# Substitutions in a minibinder designed against a YdhG-like protein

The starting design is a 71-residue, three-helix minibinder that rests its first and third helices against a YdhG-like domain-containing protein from Geodermatophilaceae. All structures and binding effects described here come from computation, not measurement.

Target sequence, possibly a single domain of the protein: MDVDEWFAAAGDRAGELRRVDALVQAAAPGIDRQLVPVGSGQMLGYGMMPYRPRSAKETTTWPLLALAAQKRHLSLYVCAVVDGEYLAESRAAALGKVSCGKSCIRFTSLDRVDTVALDQLVRDAVASTADGRNAYSG

Starting binder sequence: MSDYIPLIEMYFDQNEDEVKKKVKEFSESKNEESLRKFYNAVKKAFGLNISFEEFVILAQEYQKRMEKFLQ

Computed backbone of the complex, before any changes:
Amino acid sequence: MDVDEWFAAAGDRAGELRRVDALVQAAAPGIDRQLVPVGSGQMLGYGMMPYRPRSAKETTTWPLLALAAQKRHLSLYVCAVVDGEYLAESRAAALGKVSCGKSCIRFTSLDRVDTVALDQLVRDAVASTADGRNAYSG
Amino acid sequence: MSDYIPLIEMYFDQNEDEVKKKVKEFSESKNEESLRKFYNAVKKAFGLNISFEEFVILAQEYQKRMEKFLQ
Repeated sequence: MDVDEWFAAAGDRAGELRRVDALVQAAAPGIDRQLVPVGSGQMLGYGMMPYRPRSAKETTTWPLLALAAQKRHLSLYVCAVVDGEYLAESRAAALGKVSCGKSCIRFTSLDRVDTVALDQLVRDAVASTADGRNAYSG
Repeated sequence: MSDYIPLIEMYFDQNEDEVKKKVKEFSESKNEESLRKFYNAVKKAFGLNISFEEFVILAQEYQKRMEKFLQ
């Protein structure tokens, strides 16, 4: 399955997924993206970074950002811990009508999200990772 | 700061109905059997070093959040 097929497989939610993808790429021009197997499905991963918690013998890779269509919502995962806080959680109050866990931003429509705040969150996640300040990857 | 939190949140999102059911069973009857099976599967699949007690807290917090969100 390629990325275009992954979008198409989301049916009625393909349009919203493409809008989120466009936002991520605008906030992080040139960011790599690829499908990443997670659990029983695939997510659209962005900014693959070194990831070492498993076994400690080998470094693997994990996406800085991941996008998925779940049963009742969309999810954007932000795998970033900066200054001792999960970056997504620290920005949750500014993101609009979302449910935000520590790393996961959940929404039913991008129209309910403060996209200026989301753009800034993505930019900060990328910059923090590039600067070696994202403790999740290191 | 634990690096398993994004993995746990991704797994819960893929299994929302099961998490809801298992957390409800635990809350109403203190029957932890199905939630412990859930925990053991996740722990094994991802090689996580998380206690059952921490996993339960995460599942309960997740369910509270999702009930509020999906109303």

Helix 1 of the binder crosses the target's strands, placing M10 among the target's V38, M43, W62 and Y77. Nearby, binder E9 hydrogen-bonds to the target's K102–C104 backbone, and binder D13 forms a salt bridge with target R106. The N-terminus reaches target V81 and Y86, while F69 on helix 3 lies against target V98, S99 and R106–T108.

Each variant is built on and compared with the template, the best design up to that point. All substitutions are in the binder.

## S2K, N15Y and R65K

Judged against the starting template, the S2K/N15Y/R65K variant has a firmer predicted hold on the target. Binder N15 has no consistent partner, whereas Y15 lies against target G39 and hydrogen-bonds to the S40 backbone. Glycine leaves the backbone exposed to a flat ring, so this is a plausible source of the gain. K65 keeps the arginine's hydrogen bond to the target C100 backbone but has less contact with S99 and G101, and K2 loses a backbone hydrogen bond to target Y86. All three substitutions enter the template.

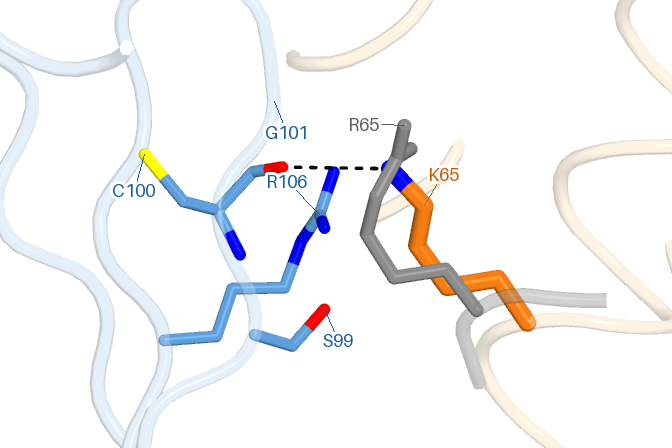
R65K beside target S99, C100, G101 and R106, with the old side chain in gray, the new one in orange and target residues in blue. Throughout, dashed lines are the polar contacts of just the one model drawn; only those that persist from model to model count as bonds in the text.

## E9Q, M10I and G47T

If tested, E9Q/M10I/G47T should come out far behind the template. Binder Q9 lacks the glutamate's charge and loses its hydrogen bond to the target K102 backbone. I10 still meets target V38, M43 and Y77 but misses W62, perhaps because a shorter, branched side chain fills the site less well. Position 47 has little contact before or after.

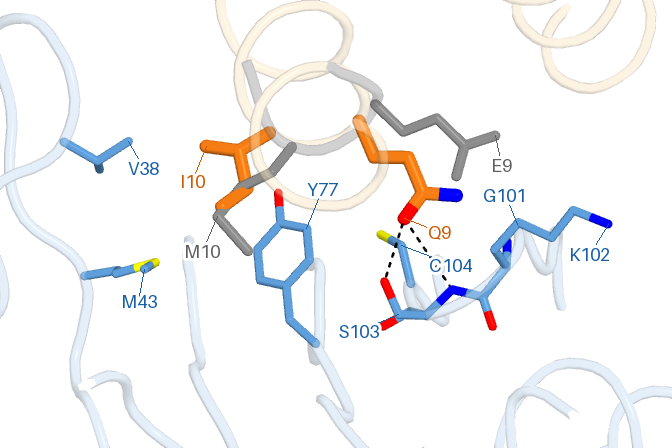
M10I and E9Q with target V38, M43, Y77 and G101–C104.

## I5E, M10G and M66I

Under I5E, M10G and M66I, predicted affinity falls sharply. Glycine removes the side chain at binder position 10, leaving only slight contact with target Y77, and also tends to weaken helices. I66 withdraws from target H73 and R106, while E5 stays against target K102. The vacated hydrophobic site is the likeliest cause.

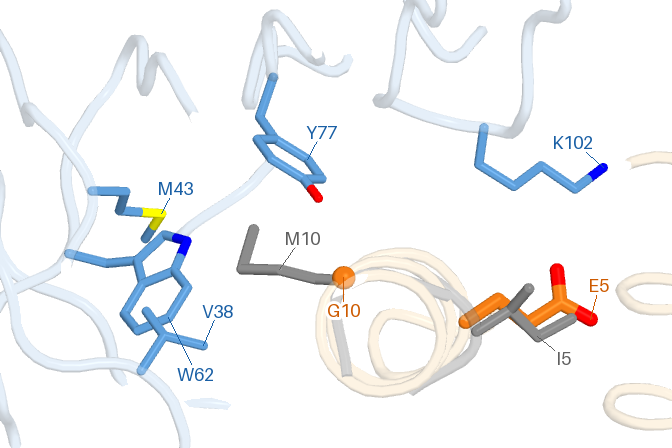
M10G and I5E with target V38, M43, W62, Y77 and K102.

## P6F, L7F and M66Y

With P6F, L7F and M66Y, the complex is expected to be much less stable. Binder F6 leaves the proline's place against target Y86 and K102 for one among W62, Y77–C79 and S103. F7 retains target Y51 and W62, and Y66 adds a hydrogen bond to target H73. Despite these contacts, the larger rings may disturb the seating of helix 1, since binder Y15 loses its bond to target S40.

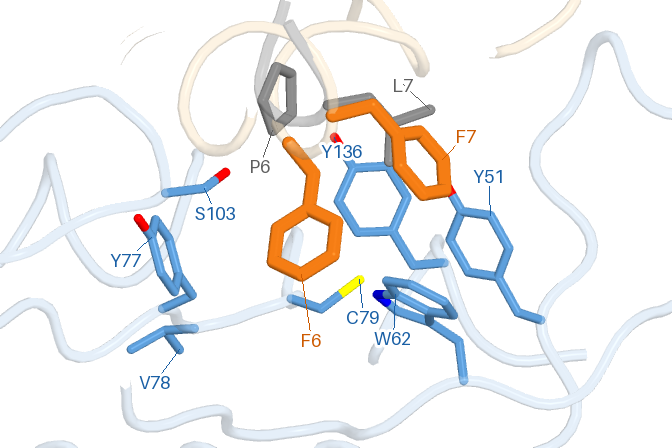
P6F and L7F with target Y51, W62, Y77–C79, S103 and Y136.

## E16W, M66Y and F69D

The E16W/M66Y/F69D variant is predicted to bind far more weakly and is dropped. Binder F69 spans target V98, S99 and R106–T108, but the small, charged D69 reaches only S99, to which it hydrogen-bonds. W16 gains contact with target R72, and Y66 again bonds to target H73. These additions apparently cannot replace the surface covered by the phenyl ring.

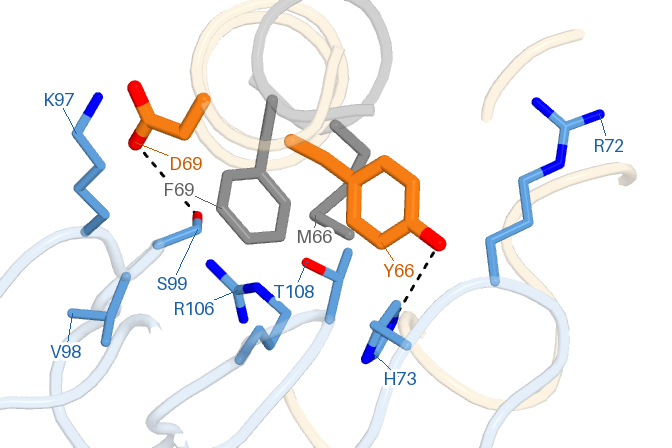
F69D and M66Y with target R72, H73, K97–S99, R106 and T108.

## L7V, E9D and F69L

Relative to the template, L7V/E9D/F69L has a looser modelled hold. Binder V7 no longer reaches target Y51 and W62. The shorter D9 trades the bond to the target K102 backbone for a salt bridge with R106. L69 keeps all of the phenylalanine's partners, so the changes on helix 1 are the more evident explanation.

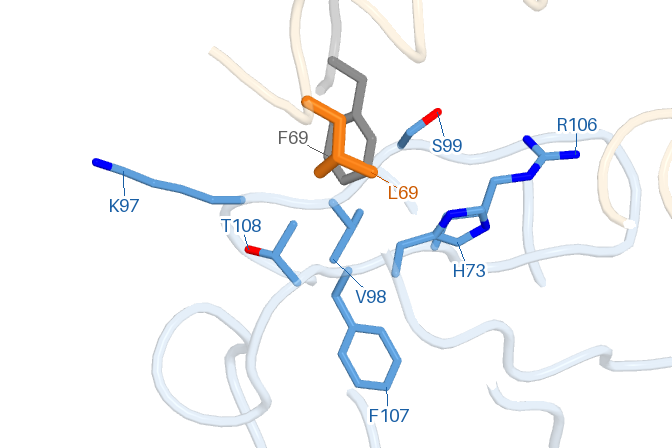
F69L with target H73, K97–S99 and R106–T108.

## D3L, E9A and L48I

In a binding test, D3L/E9A/L48I would be expected to trail the template by a wide margin. Binder A9 cannot accept the side-chain hydrogen bond from the target K102 backbone. L3 gives up target P53 and a bond to the R54 backbone, turning to V81 and Y136, and binder P6 loses target Y86 and K102. Position 48 remains peripheral. Losing both acidic side chains may unsettle this end of helix 1.

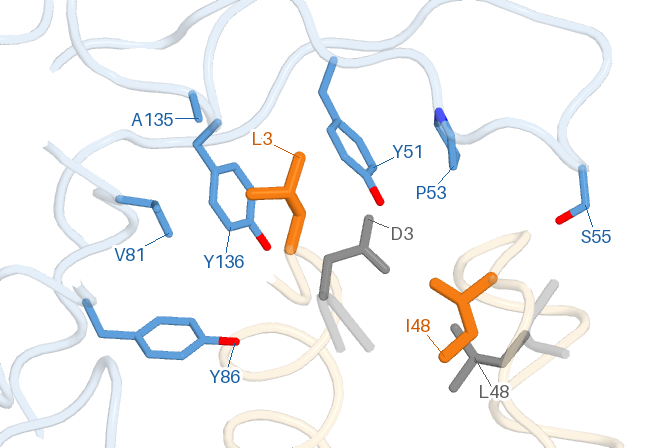
D3L and L48I with target Y51, P53, S55, V81, Y86 and Y136.

## P6V, M10F and F69N

Computed affinity drops steeply under P6V, M10F and F69N. Binder V6 moves from target Y86 and K102 to Y77, C79, S103 and Y136. F10 is hydrophobic but, like isoleucine, misses target W62, suggesting that shape matters here. N69 retains only target S99. With both helices affected, the loss cannot be assigned to one substitution.

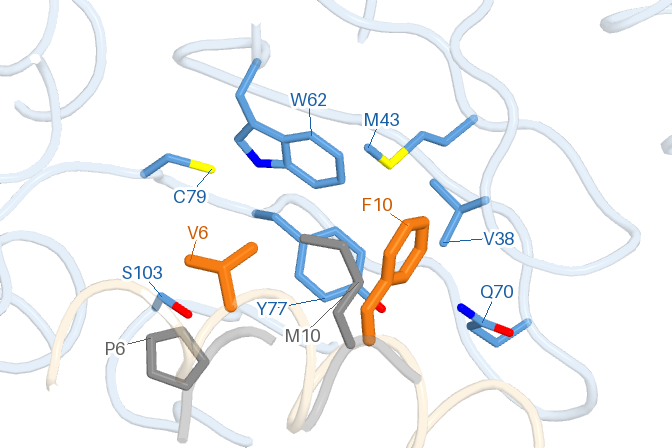
M10F and P6V with target V38, M43, W62, Q70, Y77, C79 and S103.

## Q14V, I50V and L70Y

Once the binder acquires Q14V, I50V and L70Y, the predicted complex is more stable. Binder Q14 only skims the target in the template, whereas V14 makes a nonpolar contact with target V38. Y70 keeps the leucine's contact with target R72, extends to T108 and hydrogen-bonds to H73. Position 50 stays out of the interface, so the gain probably comes from position 14, position 70 or both. All three substitutions are carried into the new template.

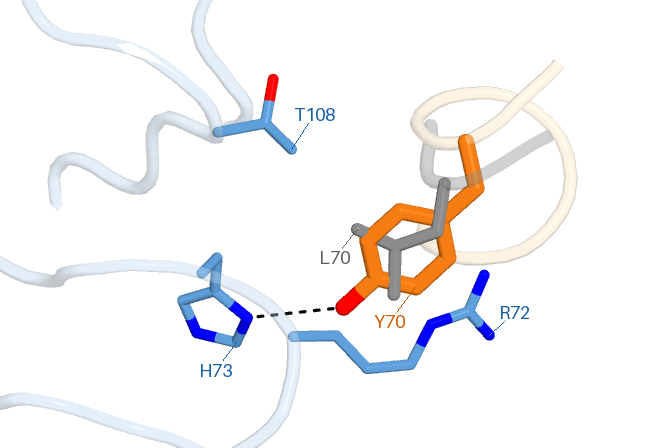
L70Y with target R72, H73 and T108.

## M1G, L7F and K43E

The M1G/L7F/K43E variant is a weaker binder by prediction and is set aside. Binder G1 loses target V81 and Y86, and D3 loses target P53 and S55. F7 keeps target Y51 and W62 and adds Y136, while position 43 has no target partner in either form. The ring may fit less well than leucine, but the contacts do not establish a cause.

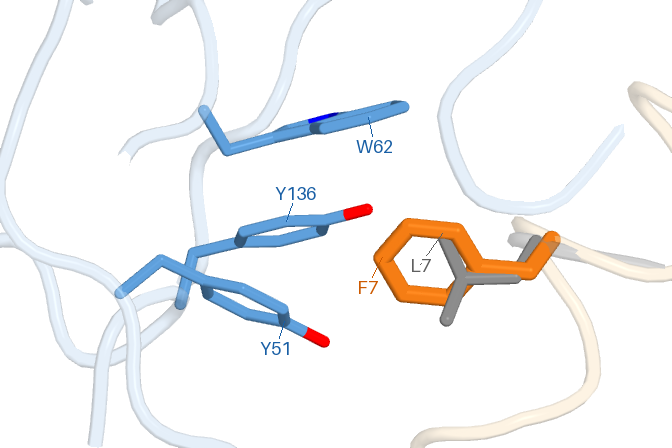
L7F with target Y51, W62 and Y136.

## L7N, E9D and M66V

Compared with the template, L7N/E9D/M66V is computed to grip the target far more loosely. Binder N7 exchanges nonpolar contact with target Y51 and W62 for a hydrogen bond to Y136, and V66 loses target R106. D9 bonds to the target K102 and S103 backbone and pairs with R106. The binder shifts on the target, however, so these new polar contacts may reflect a poorer overall placement.

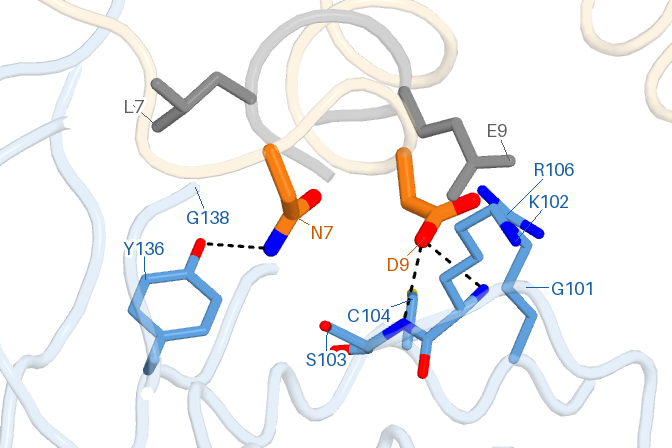
E9D and L7N with target G101–C104, R106 and Y136.

## Y15L, F69Y and Y70D

Y15L/F69Y/Y70D should, if assayed, fall well short of the template. Binder L15 loses target G39 and S40, and D70 loses target R72, H73 and T108, even though its charge complements the arginine. Y69 adds hydrogen bonds to the target K97 and T108 backbone but gives up R106. Removal of the tyrosines at 15 and 70 probably outweighs those bonds.

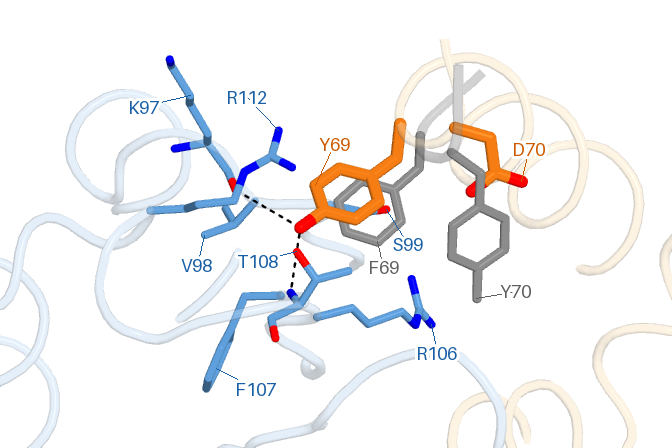
F69Y and Y70D with target K97–S99 and R106–T108.

## D13I, Y15F and F46N

With D13I, Y15F and F46N, expected affinity goes down. Binder I13 occupies much the same place as aspartate but cannot hydrogen-bond to target Y77 or form the R106 salt bridge. F15 keeps target G39 and, lacking a hydroxyl, loses the bond to S40. N46 no longer contacts target W62. Each substitution removes an interaction, and any could contribute.

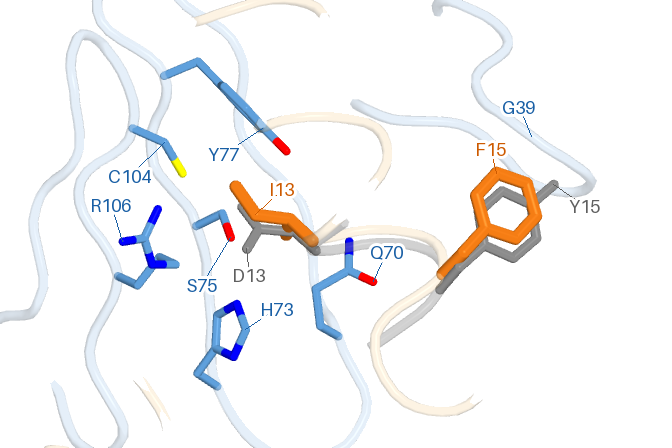
D13I and Y15F with target G39, Q70, H73, S75, Y77, C104 and R106.

## M1F, M10R and L48G

Introducing M1F, M10R and L48G makes the modelled complex much less stable. Binder R10 reaches target W62 and Y77 but loses V38 and M43, and it brings a charge into a largely nonpolar site. F1 preserves contact with target V81 and Y86, and G48 removes only a marginal contact with target S55. Position 10 is again the most likely source of the loss.

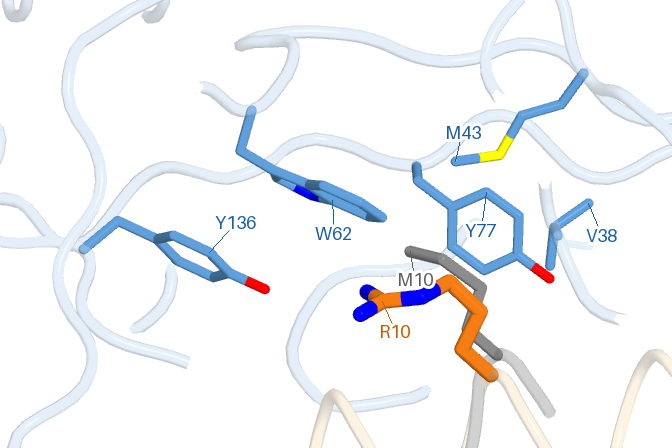
M10R with target V38, M43, W62, Y77 and Y136.

## M1Q, Y11D and Y70Q

The M1Q/Y11D/Y70Q variant binds far worse in the prediction and is discarded. Binder D11 loses the tyrosine's contact with target V38 and G39. Q70 only grazes target R72 and loses H73 and T108, while Q1 loosens from target V81 and Y86. Binder E16 and D17 gain salt bridges with target R72, but these seem a poor exchange for the lost aromatic contacts.

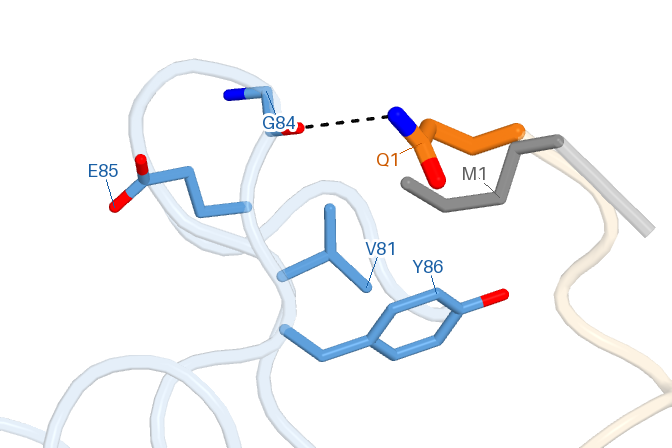
M1Q with target V81 and G84–Y86.

## D3V, F46W and F69K

Set against the template, D3V/F46W/F69K has a much looser predicted hold. Binder K69 all but abandons the phenylalanine's site, possibly in part because target R106 carries the same charge. V3 loses the hydrogen bonds to target R54 and S55, and W46 contacts target V38 and G39 instead of W62. The whole binder shifts, which obscures the individual effects.

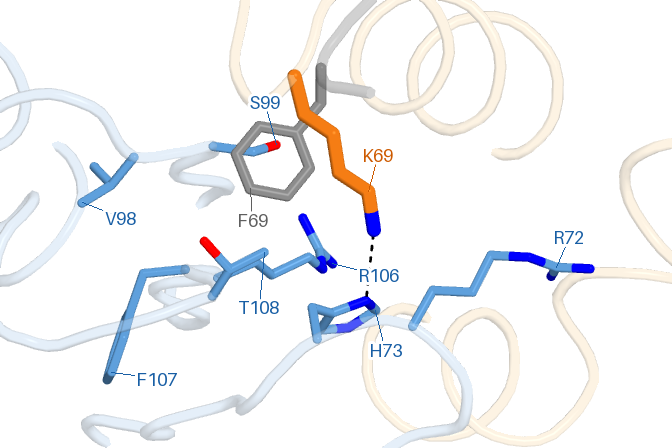
F69K with target R72, H73, V98, S99 and R106–T108.

## P6L, Y11A and F69D

On testing, P6L/Y11A/F69D is expected to come out behind the template. Binder L6 exchanges target Y86, K102 and Y136 for C79 and S103. A11 loses target V38 and G39, and binder V14 and Y15 lose contact with the same stretch. D69 again reaches only target S99. The contacts do not explain why this decline is milder than that of the earlier F69D variant.

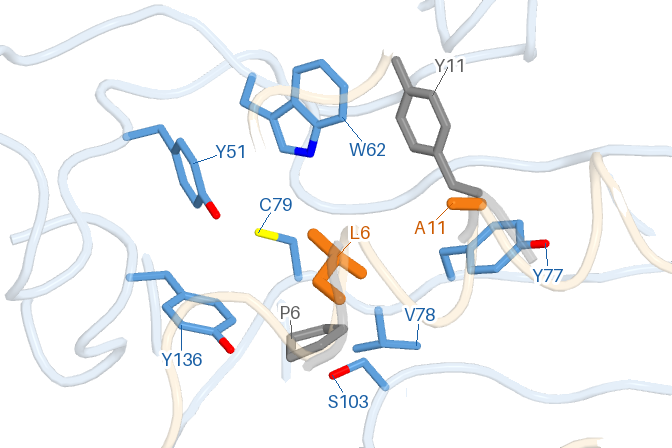
P6L and Y11A with target Y51, W62, Y77–C79, S103 and Y136.

## K2D, M10A and K20L

Under K2D, M10A and K20L, modelled affinity goes down substantially. Binder A10 keeps target Y77 but cannot reach V38, M43 or W62. D2 gains a backbone hydrogen bond to target Y86, and L20 brushes target R72. Alanine suits helices well, so an underfilled site is a likelier explanation than a weakened helix.

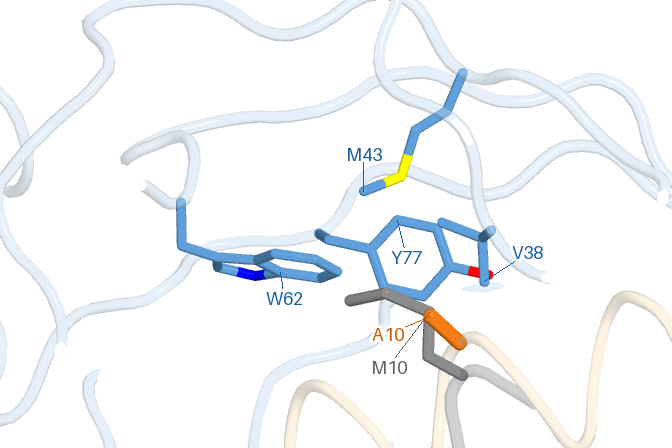
M10A with target V38, M43, W62 and Y77.

## M1D, S29N and L48V

With M1D, S29N and L48V, the complex is predicted to be about as stable as before, and the template stands. Binder D1 loses target V81 and Y86, and D3 loses its hydrogen bonds to target S55. N29 is outside the interface, and V48, like leucine, has only slight contact with S55. These N-terminal contacts therefore appear dispensable, and their loss probably explains little in earlier variants.

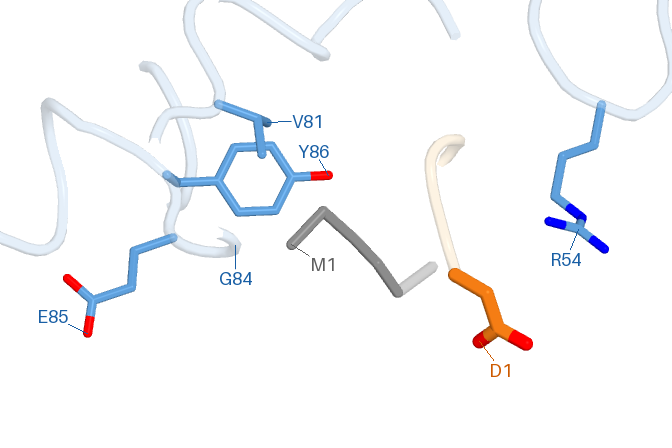
M1D with target R54, V81 and G84–Y86.

## Resulting design and target preferences

The best design carries S2K, Q14V, N15Y, I50V, R65K and L70Y. It is predicted to bind far better than the starting design, and its interface is modelled with confidence.

Final binder sequence: MKDYIPLIEMYFDVYEDEVKKKVKEFSESKNEESLRKFYNAVKKAFGLNVSFEEFVILAQEYQKKMEKFYQ

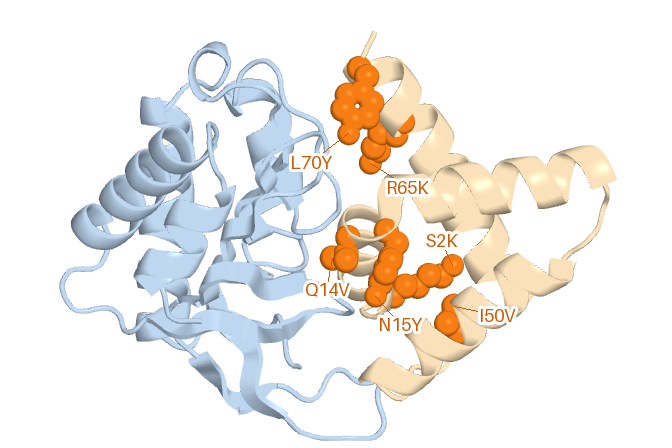
The final complex, with the target in pale blue, the binder in pale orange and side chains that differ from the start as orange spheres.

Because every variant combines substitutions, preferences at single positions are inferences. The predictions most clearly favor a long, flexible, nonpolar side chain at binder position 10, where methionine meets target V38, M43, W62 and Y77 together. Every variant with a smaller, branched, aromatic or charged residue there fares far worse. On helix 3, they favor phenylalanine at 69 against target V98, S99 and R106–T108. Leucine preserves those contacts, whereas aspartate, asparagine and lysine lose most of them.

Around these anchors, the predictions favor keeping binder P6, L7 and M66, along with glutamate at 9 for the target K102 backbone and aspartate at 13 for target Y77 and R106. The improved designs extend the interface at its edges, with binder V14 joining Y11 against target V38, Y15 over target G39 and S40, and Y70 beside target R72, H73 and T108. Binder positions 1, 29 and 48 appear more tolerant. The main change to avoid is giving up well-fitted nonpolar or aromatic contact for an extra hydrogen bond or salt bridge, a trade that repeatedly accompanies weaker predicted binding.